The target was purine nucleoside phosphorylase.

Target sequence: MYNKTMLIYPEIFKGLQIEAFFTKRIEKFEDFKDSLPFKLYLPIQRHTDSIAILNSYAEPSIADAVITDQKNLFIGVKTADCLAALIFDPEKKVIGTVHAGWRGTAKGILKKTIFKMKEICGCEPKNLLIAFGPYIKGCCYEVGQEVIEELRKEIPEKEYILRVNGKKHVDIGIANLLQAISAGVKKENIWISEDCTYCKNNEYASYRFHGKKAARQYGVIGML

Starting minibinder sequence: NIYNWKENPPKRRAFYSLMSIVLDKLMHQEDNQPPGSKNVSLTEEDLEEYYEEFLGDLKRNGVTDLSDEEKLELFKIFIKEIIKEAKKQ

Predicted structure:
Amino acid sequence: MYNKTMLIYPEIFKGLQIEAFFTKRIEKFEDFKDSLPFKLYLPIQRHTDSIAILNSYAEPSIADAVITDQKNLFIGVKTADCLAALIFDPEKKVIGTVHAGWRGTAKGILKKTIFKMKEICGCEPKNLLIAFGPYIKGCCYEVGQEVIEELRKEIPEKEYILRVNGKKHVDIGIANLLQAISAGVKKENIWISEDCTYCKNNEYASYRFHGKKAARQYGVIGML
Amino acid sequence: NIYNWKENPPKRRAFYSLMSIVLDKLMHQEDNQPPGSKNVSLTEEDLEEYYEEFLGDLKRNGVTDLSDEEKLELFKIFIKEIIKEAKKQ
Repeated sequence: MYNKTMLIYPEIFKGLQIEAFFTKRIEKFEDFKDSLPFKLYLPIQRHTDSIAILNSYAEPSIADAVITDQKNLFIGVKTADCLAALIFDPEKKVIGTVHAGWRGTAKGILKKTIFKMKEICGCEPKNLLIAFGPYIKGCCYEVGQEVIEELRKEIPEKEYILRVNGKKHVDIGIANLLQAISAGVKKENIWISEDCTYCKNNEYASYRFHGKKAARQYGVIGML
Repeated sequence: NIYNWKENPPKRRAFYSLMSIVLDKLMHQEDNQPPGSKNVSLTEEDLEEYYEEFLGDLKRNGVTDLSDEEKLELFKIFIKEIIKEAKKQ
């Protein structure tokens, strides 16, 4: 049972013939899945740069991104602190999901997904609309130097690297924003949730805050 | 036959559901460890939780003809396969 107060509808998708949203913390995934009007494809996420391309419903595979042009099929991404991205090309009628933690970000999964949408479906990056769901923001995401080194190999800019009380932090949302822009997505076509999952750990699941017992939130997108 | 589960769509779907849960937790565990610390060990508490998920997955996929002994053995097979997958990097 999932009412509207648990759902976040990105303004950038308003009025389009899609259903796209992020959830707050979901305790019982099967109940959420069964509440959807169409089947939900959720890949087996493993923090990779692998992309699943769906021409029809298929059994789940290991992937951290999904692309499809199929109607009446939801595709999803689950998170507890990592970035969930929902992508829509309103001209080509193609949707995508991306799961990006620091490993996927360092491997350029969002940028690779955008290029794959162009290569396979003819999507021009300038036409893409992207929403980033709630994630652990730079205010809270303390990391080791090795994470920063890996991110900088793919994302040479410094804006996502922060110091908070003398500690090293990164904002993977800023890192992925930079990657989307470098791929040709217009900045005005990117919506980003204001919510940090760690700061709002009473509304969201945060692995960094809750530990191994953390629940998950989901990003879901489907064409009607 | 539990050893031929890959050819049984209901059992295969249960495997994918369990793998998604277990890999998700292991990858989050790895992300929160110091670099070079490769600990893919599962606690007894973890395995008990996963077994309950596995039983739920079997039921949801209509797998109802297994004995308690067969369920436990299939779970061990699934976990072994998932750990093998988790170690592929």

All structures and binding outcomes described here were computed, and none was measured experimentally.

## Step 1: Asp46 to Ala

Binder Asp46, in helix 2, formed a salt bridge with target Lys212 and was changed to Ala. Computed binding went down, and the starting design remained the running best. Ala46 made no steady contact with the target. Elsewhere, binder Lys25 gained a hydrogen bond to the backbone of target Lys212, and binder Tyr16 lost its contact with target Ile44. Removing the carboxylate that paired with the lysine was the likely cause of the loss.

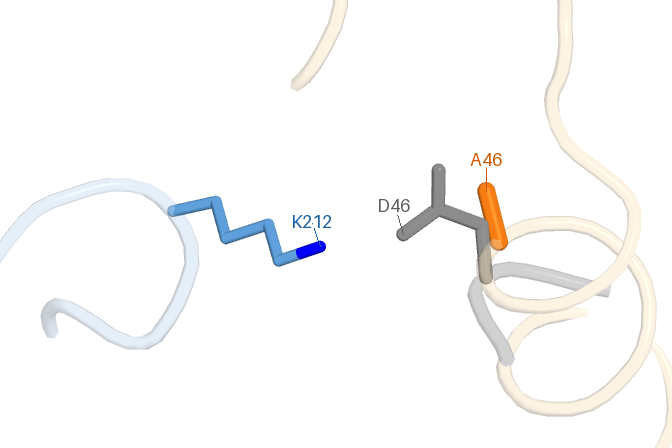
Binder Asp46 to Ala beside target Lys212, with the old side chain in gray, the new one in orange and the target residue in blue. Dashes in these pictures mark polar contacts in a single prediction; only those that persist from model to model count as bonds in the text.

## Step 2: Glu30 to Val

In helix 1, binder Glu30, which only grazed target Arg103, was changed to Val. The result was a large predicted loss, and the replacement was dropped. The variant could not be placed reliably on the target, so no new contacts could be assigned. Valine is short, nonpolar and β-branched, and may have suited neither the helix nor the polar surroundings.

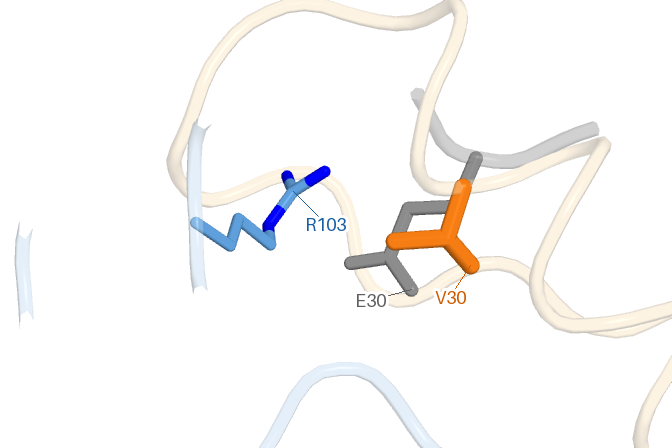
Binder Glu30 to Val, shown with target Arg103.

## Step 3: Glu49 to Asp

Changing binder Glu49 to Asp shortened a helix 2 side chain that formed a salt bridge with target Lys213. Predicted affinity was about the same, and the running best kept Glu49. Asp49 made the same salt bridge, probably because the flexible lysine could reach a carboxylate at either length.

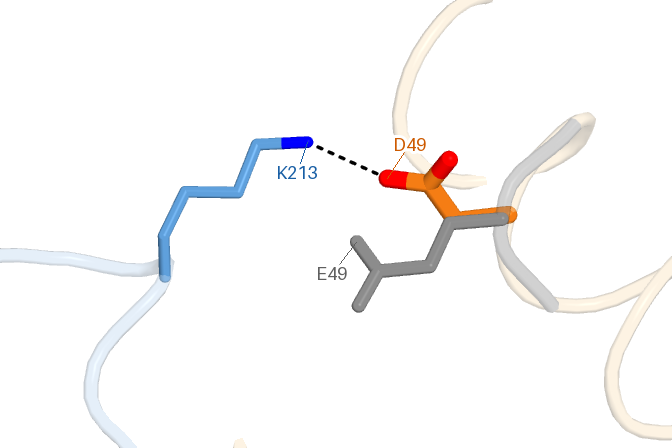
Binder Glu49 to Asp, shown with target Lys213.

## Step 4: Pro35 to Ala

Binder Pro35, in the loop after helix 1, rested against target Glu146 and was changed to Ala. Computed binding was essentially unchanged, and the replacement was not carried forward. Ala35 still lay against target Glu146, although packing was lost between binder Ser20 and target Ile44 and between binder Glu85 and target Ile62. The proline ring appeared dispensable in this background.

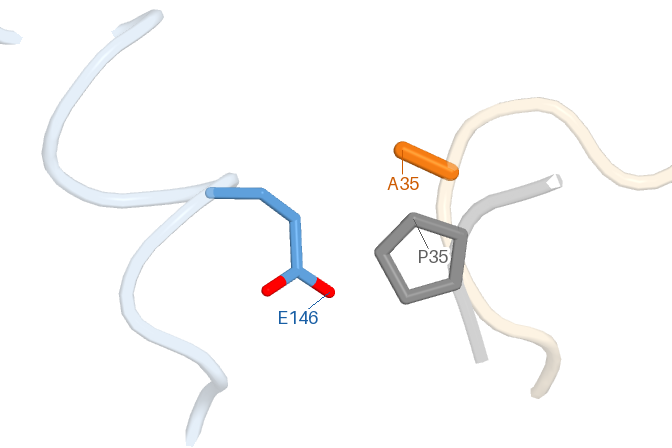
Binder Pro35 to Ala, shown with target Glu146.

## Step 5: Gln89 to Asp

The binder's C-terminal residue, Gln89, made marginal contact with target Arg46 and was changed to Asp. The modelled interface improved, and this variant became the running best. Asp89 itself still only brushed target Arg46. Further away, binder Asp31 gained a backbone hydrogen bond with target Trp102 and packing against target Arg103, and binder Asn32 gained a backbone hydrogen bond with target Arg208. Binder Pro35 lost its contact with target Glu146. An added negative charge near the target's Arg46 may have helped, although no salt bridge appeared.

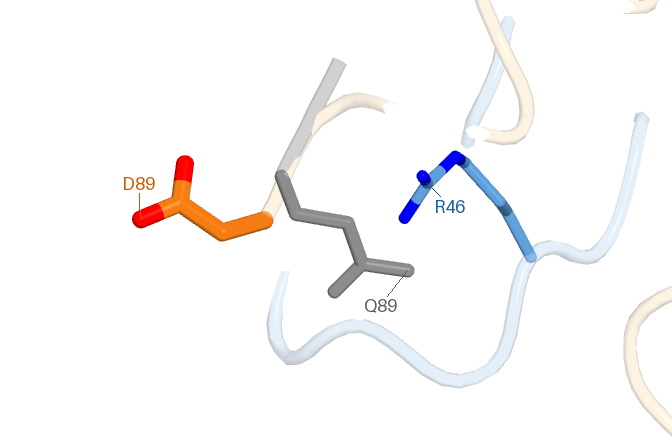
Binder Gln89 to Asp, shown with target Arg46.

## Step 6: Gln29 to Trp and Pro34 to Asp

Two binder replacements were made together, Gln29 to Trp in helix 1 and Pro34 to Asp in the following loop. Gln29 had lightly touched target Tyr207 and Lys212, and Pro34 had leaned against target Arg208. Predicted affinity was lower, and neither was kept. Trp29 made only slight contact with target Tyr207, while Asp34 lay near the likewise negative target Glu146. Nearby contacts shifted, with binder Pro35 settling against target Trp102 and Glu146 and binder Gln33 losing a hydrogen bond to target Tyr207. Charge repulsion was a plausible contributor, but the effects of the two replacements could not be separated.

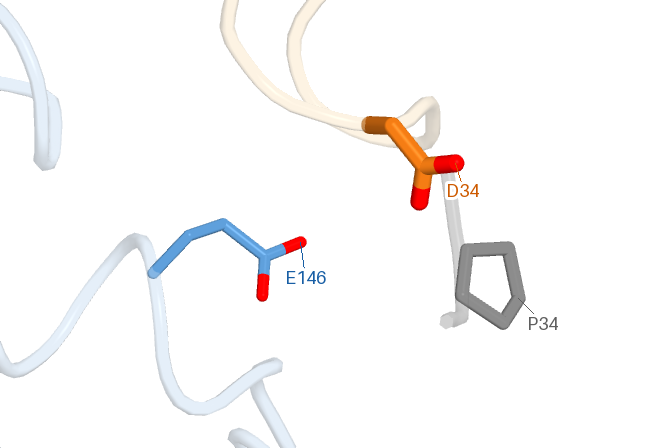
Binder Pro34 to Asp with target Glu146, the old binder overlaid on the new pose.

## Step 7: Lys25 to Ser

Binder Lys25, in helix 1, was just within reach of target Lys212 and Arg216 and was changed to Ser. Computed binding went down sharply, and the running best was retained. No dependable bound arrangement was obtained. Serine favors helices less than lysine does, but the sparse contacts of the old residue did not explain so large an effect.

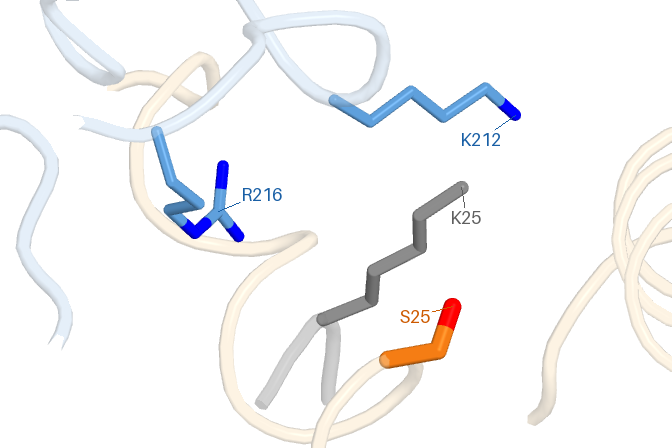
Binder Lys25 to Ser with target Lys212 and Arg216, the variant overlaid on the earlier design's pose.

## Step 8: Glu30 to Arg

Changing binder Glu30 to Arg reversed the charge of a helix 1 residue that skimmed target Arg103. This gave a predicted gain, and Arg30 joined Asp89 in the running best. Arg30 made a backbone hydrogen bond with target Arg103, despite lying near the positive charge of target Arg46. Binder Pro35 now nestled against target Trp102, Glu146 and Glu150, while binder Asn32, Gln33 and Pro34 each lost an interaction with target Tyr207 or Arg208. The new hydrogen bond and the altered loop packing may have outweighed the repulsion.

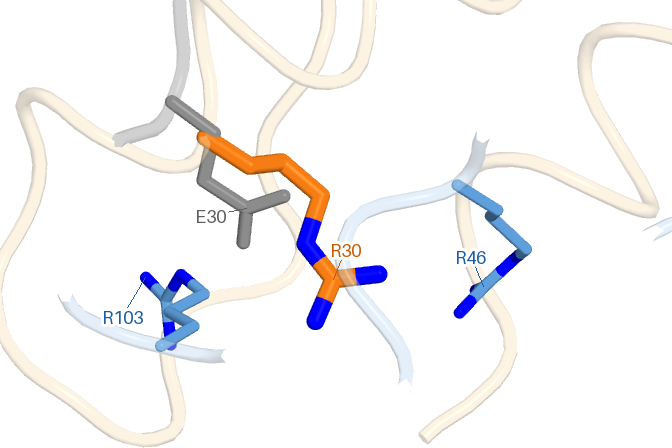
Binder Glu30 to Arg, shown with target Arg46 and Arg103.

## Step 9: Gly36 to Glu

Binder Gly36, a loop residue in faint contact with target Arg103, was changed to Glu. There was no clear predicted gain or loss, so Gly36 stayed. Glu36 found no lasting partner on the target, which may explain the indifference. Packing between binder Asp31 and target His47 disappeared, as did the salt bridge between binder Glu45 and target Lys213, without evident cost.

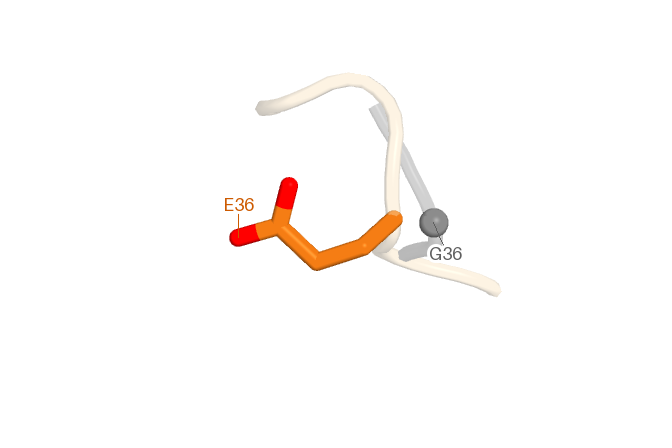
Binder Gly36 to Glu, with no target residue near enough to be drawn.

## Step 10: Asp24 to Asn

Binder Asp24, in helix 1, lay against target Lys78 and formed salt bridges with both that residue and target Arg216. It was changed to Asn. Predicted affinity was far lower, and the replacement was discarded. The variant had no well-defined position on the target. Because asparagine is close to aspartate in size and shape, the negative charge between the two basic residues was probably what mattered.

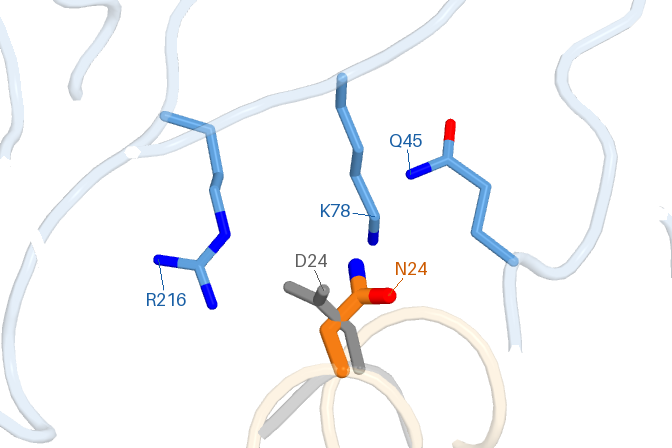
Binder Asp24 to Asn with target Gln45, Lys78 and Arg216, the variant overlaid on the earlier design's pose.

## Step 11: Arg30 to Tyr

Binder Arg30, which sat near target Arg46 and shared a backbone hydrogen bond with target Arg103, was changed to Tyr. The modelled interface deteriorated, and Arg30 was kept. Tyr30 only grazed target Arg103, and binder Asp89 lost a backbone hydrogen bond with target Arg46. Together with steps 2 and 8, this suggested that the position was best served by a long, flexible, polar side chain.

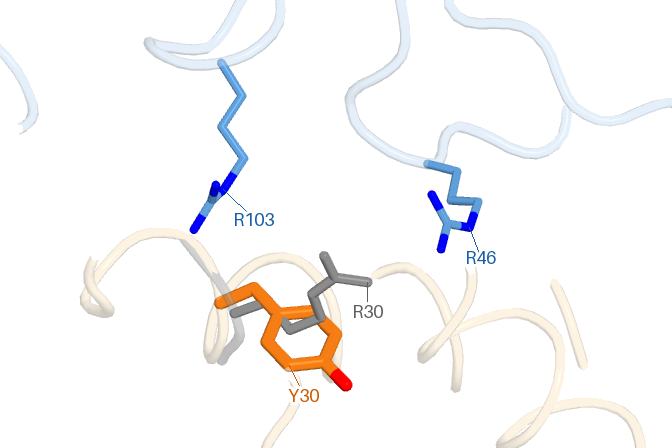
Binder Arg30 to Tyr, shown with target Arg46 and Arg103.

## Step 12: His28 to Pro

In helix 1, binder His28 was seated against target His47 and Tyr207 and was changed to Pro. A predicted loss followed, leaving the running best as it was. Pro28 kept the contact with target Tyr207 but not that with target His47. New contacts between binder Asp24 and target Arg216, and between binder Lys25 and target Lys212, did not compensate. Besides covering less of the target, proline lacks a backbone amide hydrogen and may have strained the helix.

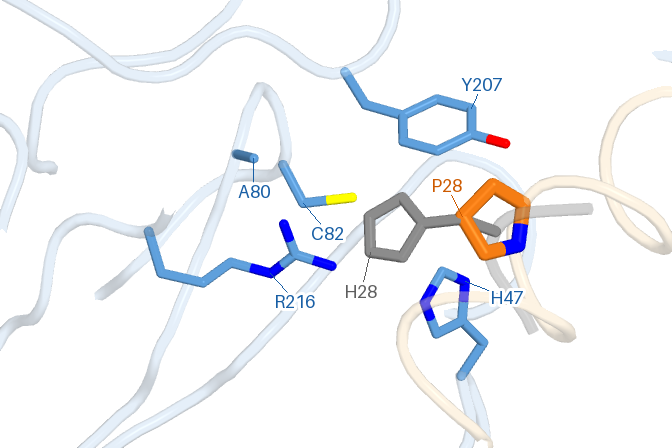
Binder His28 to Pro, shown with target His47, Ala80, Cys82, Tyr207 and Arg216.

## Step 13: Lys25 to Ser and Glu49 to Asp

This step combined binder Lys25 to Ser, in helix 1, with Glu49 to Asp, in helix 2. In the running best, Lys25 made only glancing contact with target Lys212 and Arg216, as did Glu49 with target Lys213. Computed binding went up, and both replacements were carried forward.

Asp49 formed a salt bridge with target Lys213, while Ser25 lightly touched target Tyr207, Lys212 and Arg216. Among other shifts, binder Asn32 gained a hydrogen bond to target Arg208, and binder Arg30 exchanged its hydrogen bond with target Arg103 for packing. The restored salt bridge may have helped, but neither replacement was tested alone in this background. In earlier designs, Ser25 had given a large predicted loss and Asp49 little change, so their effects appeared to depend on the rest of the sequence.

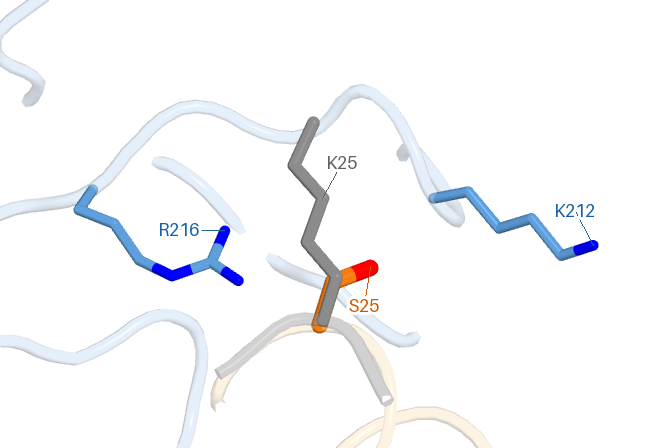
Binder Lys25 to Ser, shown with target Lys212 and Arg216.

## Step 14: Lys88 to Tyr

Binder Lys88, in the C-terminal tail, made a backbone hydrogen bond with target Arg46 and was changed to Tyr. The variant had lower predicted affinity and was set aside. Tyr88 preserved the hydrogen bond and no other contacts changed, so the interface offered no explanation.

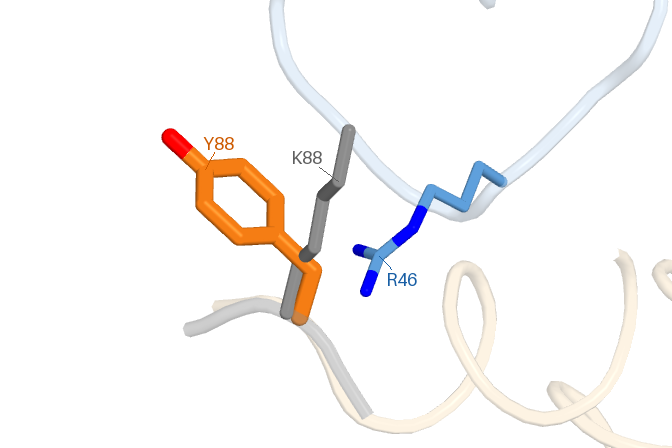
Binder Lys88 to Tyr, shown with target Arg46.

## Step 15: Asn32 to Glu

Near the end of helix 1, binder Asn32 rested on target Tyr207 and hydrogen-bonded to target Arg208. It was changed to Glu. The modelled interface improved, and the variant became the running best. Glu32 lay against both target residues and formed a salt bridge with the arginine. Binder Arg30 reverted from packing to a backbone hydrogen bond with target Arg103, and binder Pro35 regained contact with target Glu150. The longer, negatively charged side chain probably complemented target Arg208 better than the neutral amide had.

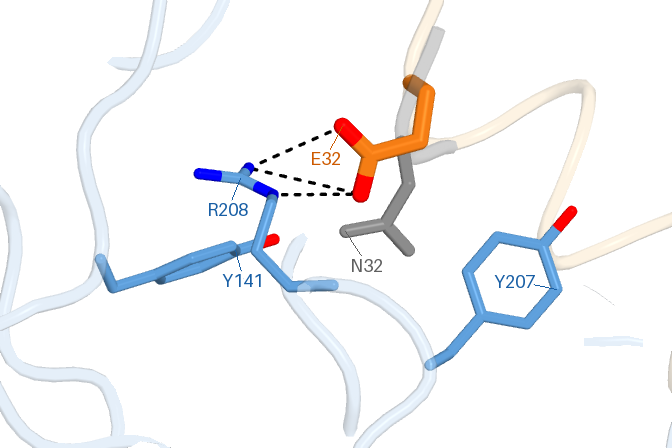
Binder Asn32 to Glu, shown with target Tyr141, Tyr207 and Arg208.

## The final design and what the predictions favored

The best design overall was: NIYNWKENPPKRRAFYSLMSIVLDSLMHQRDEQPPGSKNVSLTEEDLEDYYEEFLGDLKRNGVTDLSDEEKLELFKIFIKEIIKEAKKD

It carried Lys25 to Ser, Glu30 to Arg, Asn32 to Glu, Glu49 to Asp and Gln89 to Asp. Its predicted affinity was far higher than that of the starting design, and its interface was modelled with confidence.

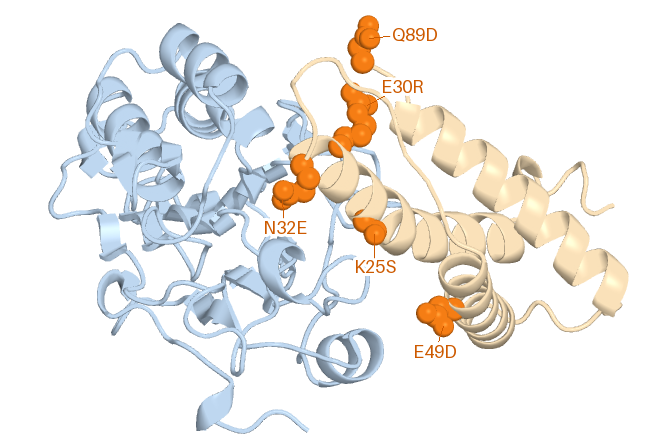
The final complex, with the target in pale blue, the binder in pale orange and the side chains that differ from the start as orange spheres.

Helix 1 carried most of the modelled interface. Binder Tyr16 and Met19 covered target Ile44, binder Leu23 and Met27 lay along target Arg46, and binder His28 spanned target His47 and Tyr207. Binder Arg12 paired with target Glu59, and binder Asp31 with target Arg103. Of these positions only 28 was varied, so the case for the others rested on the modelled structure alone.

Around this core, the predictions favored acidic side chains facing the target's basic residues: above all Asp at binder position 24, near target Lys78 and Arg216, and also Glu at 32 for target Arg208, Asp at 46 for target Lys212 and an acid at 49 for target Lys213. They preferred Arg at binder position 30 despite nearby positive charge, and Asp over Gln at 89, while tolerating Ala at 35 and Glu at 36. They disfavored removing the charge at 24 or 46, proline at 28, Val or Tyr at 30, Tyr at 88, and Trp29 combined with Asp34. Ser25 was favored only in a binder that also carried Arg30 and Asp49.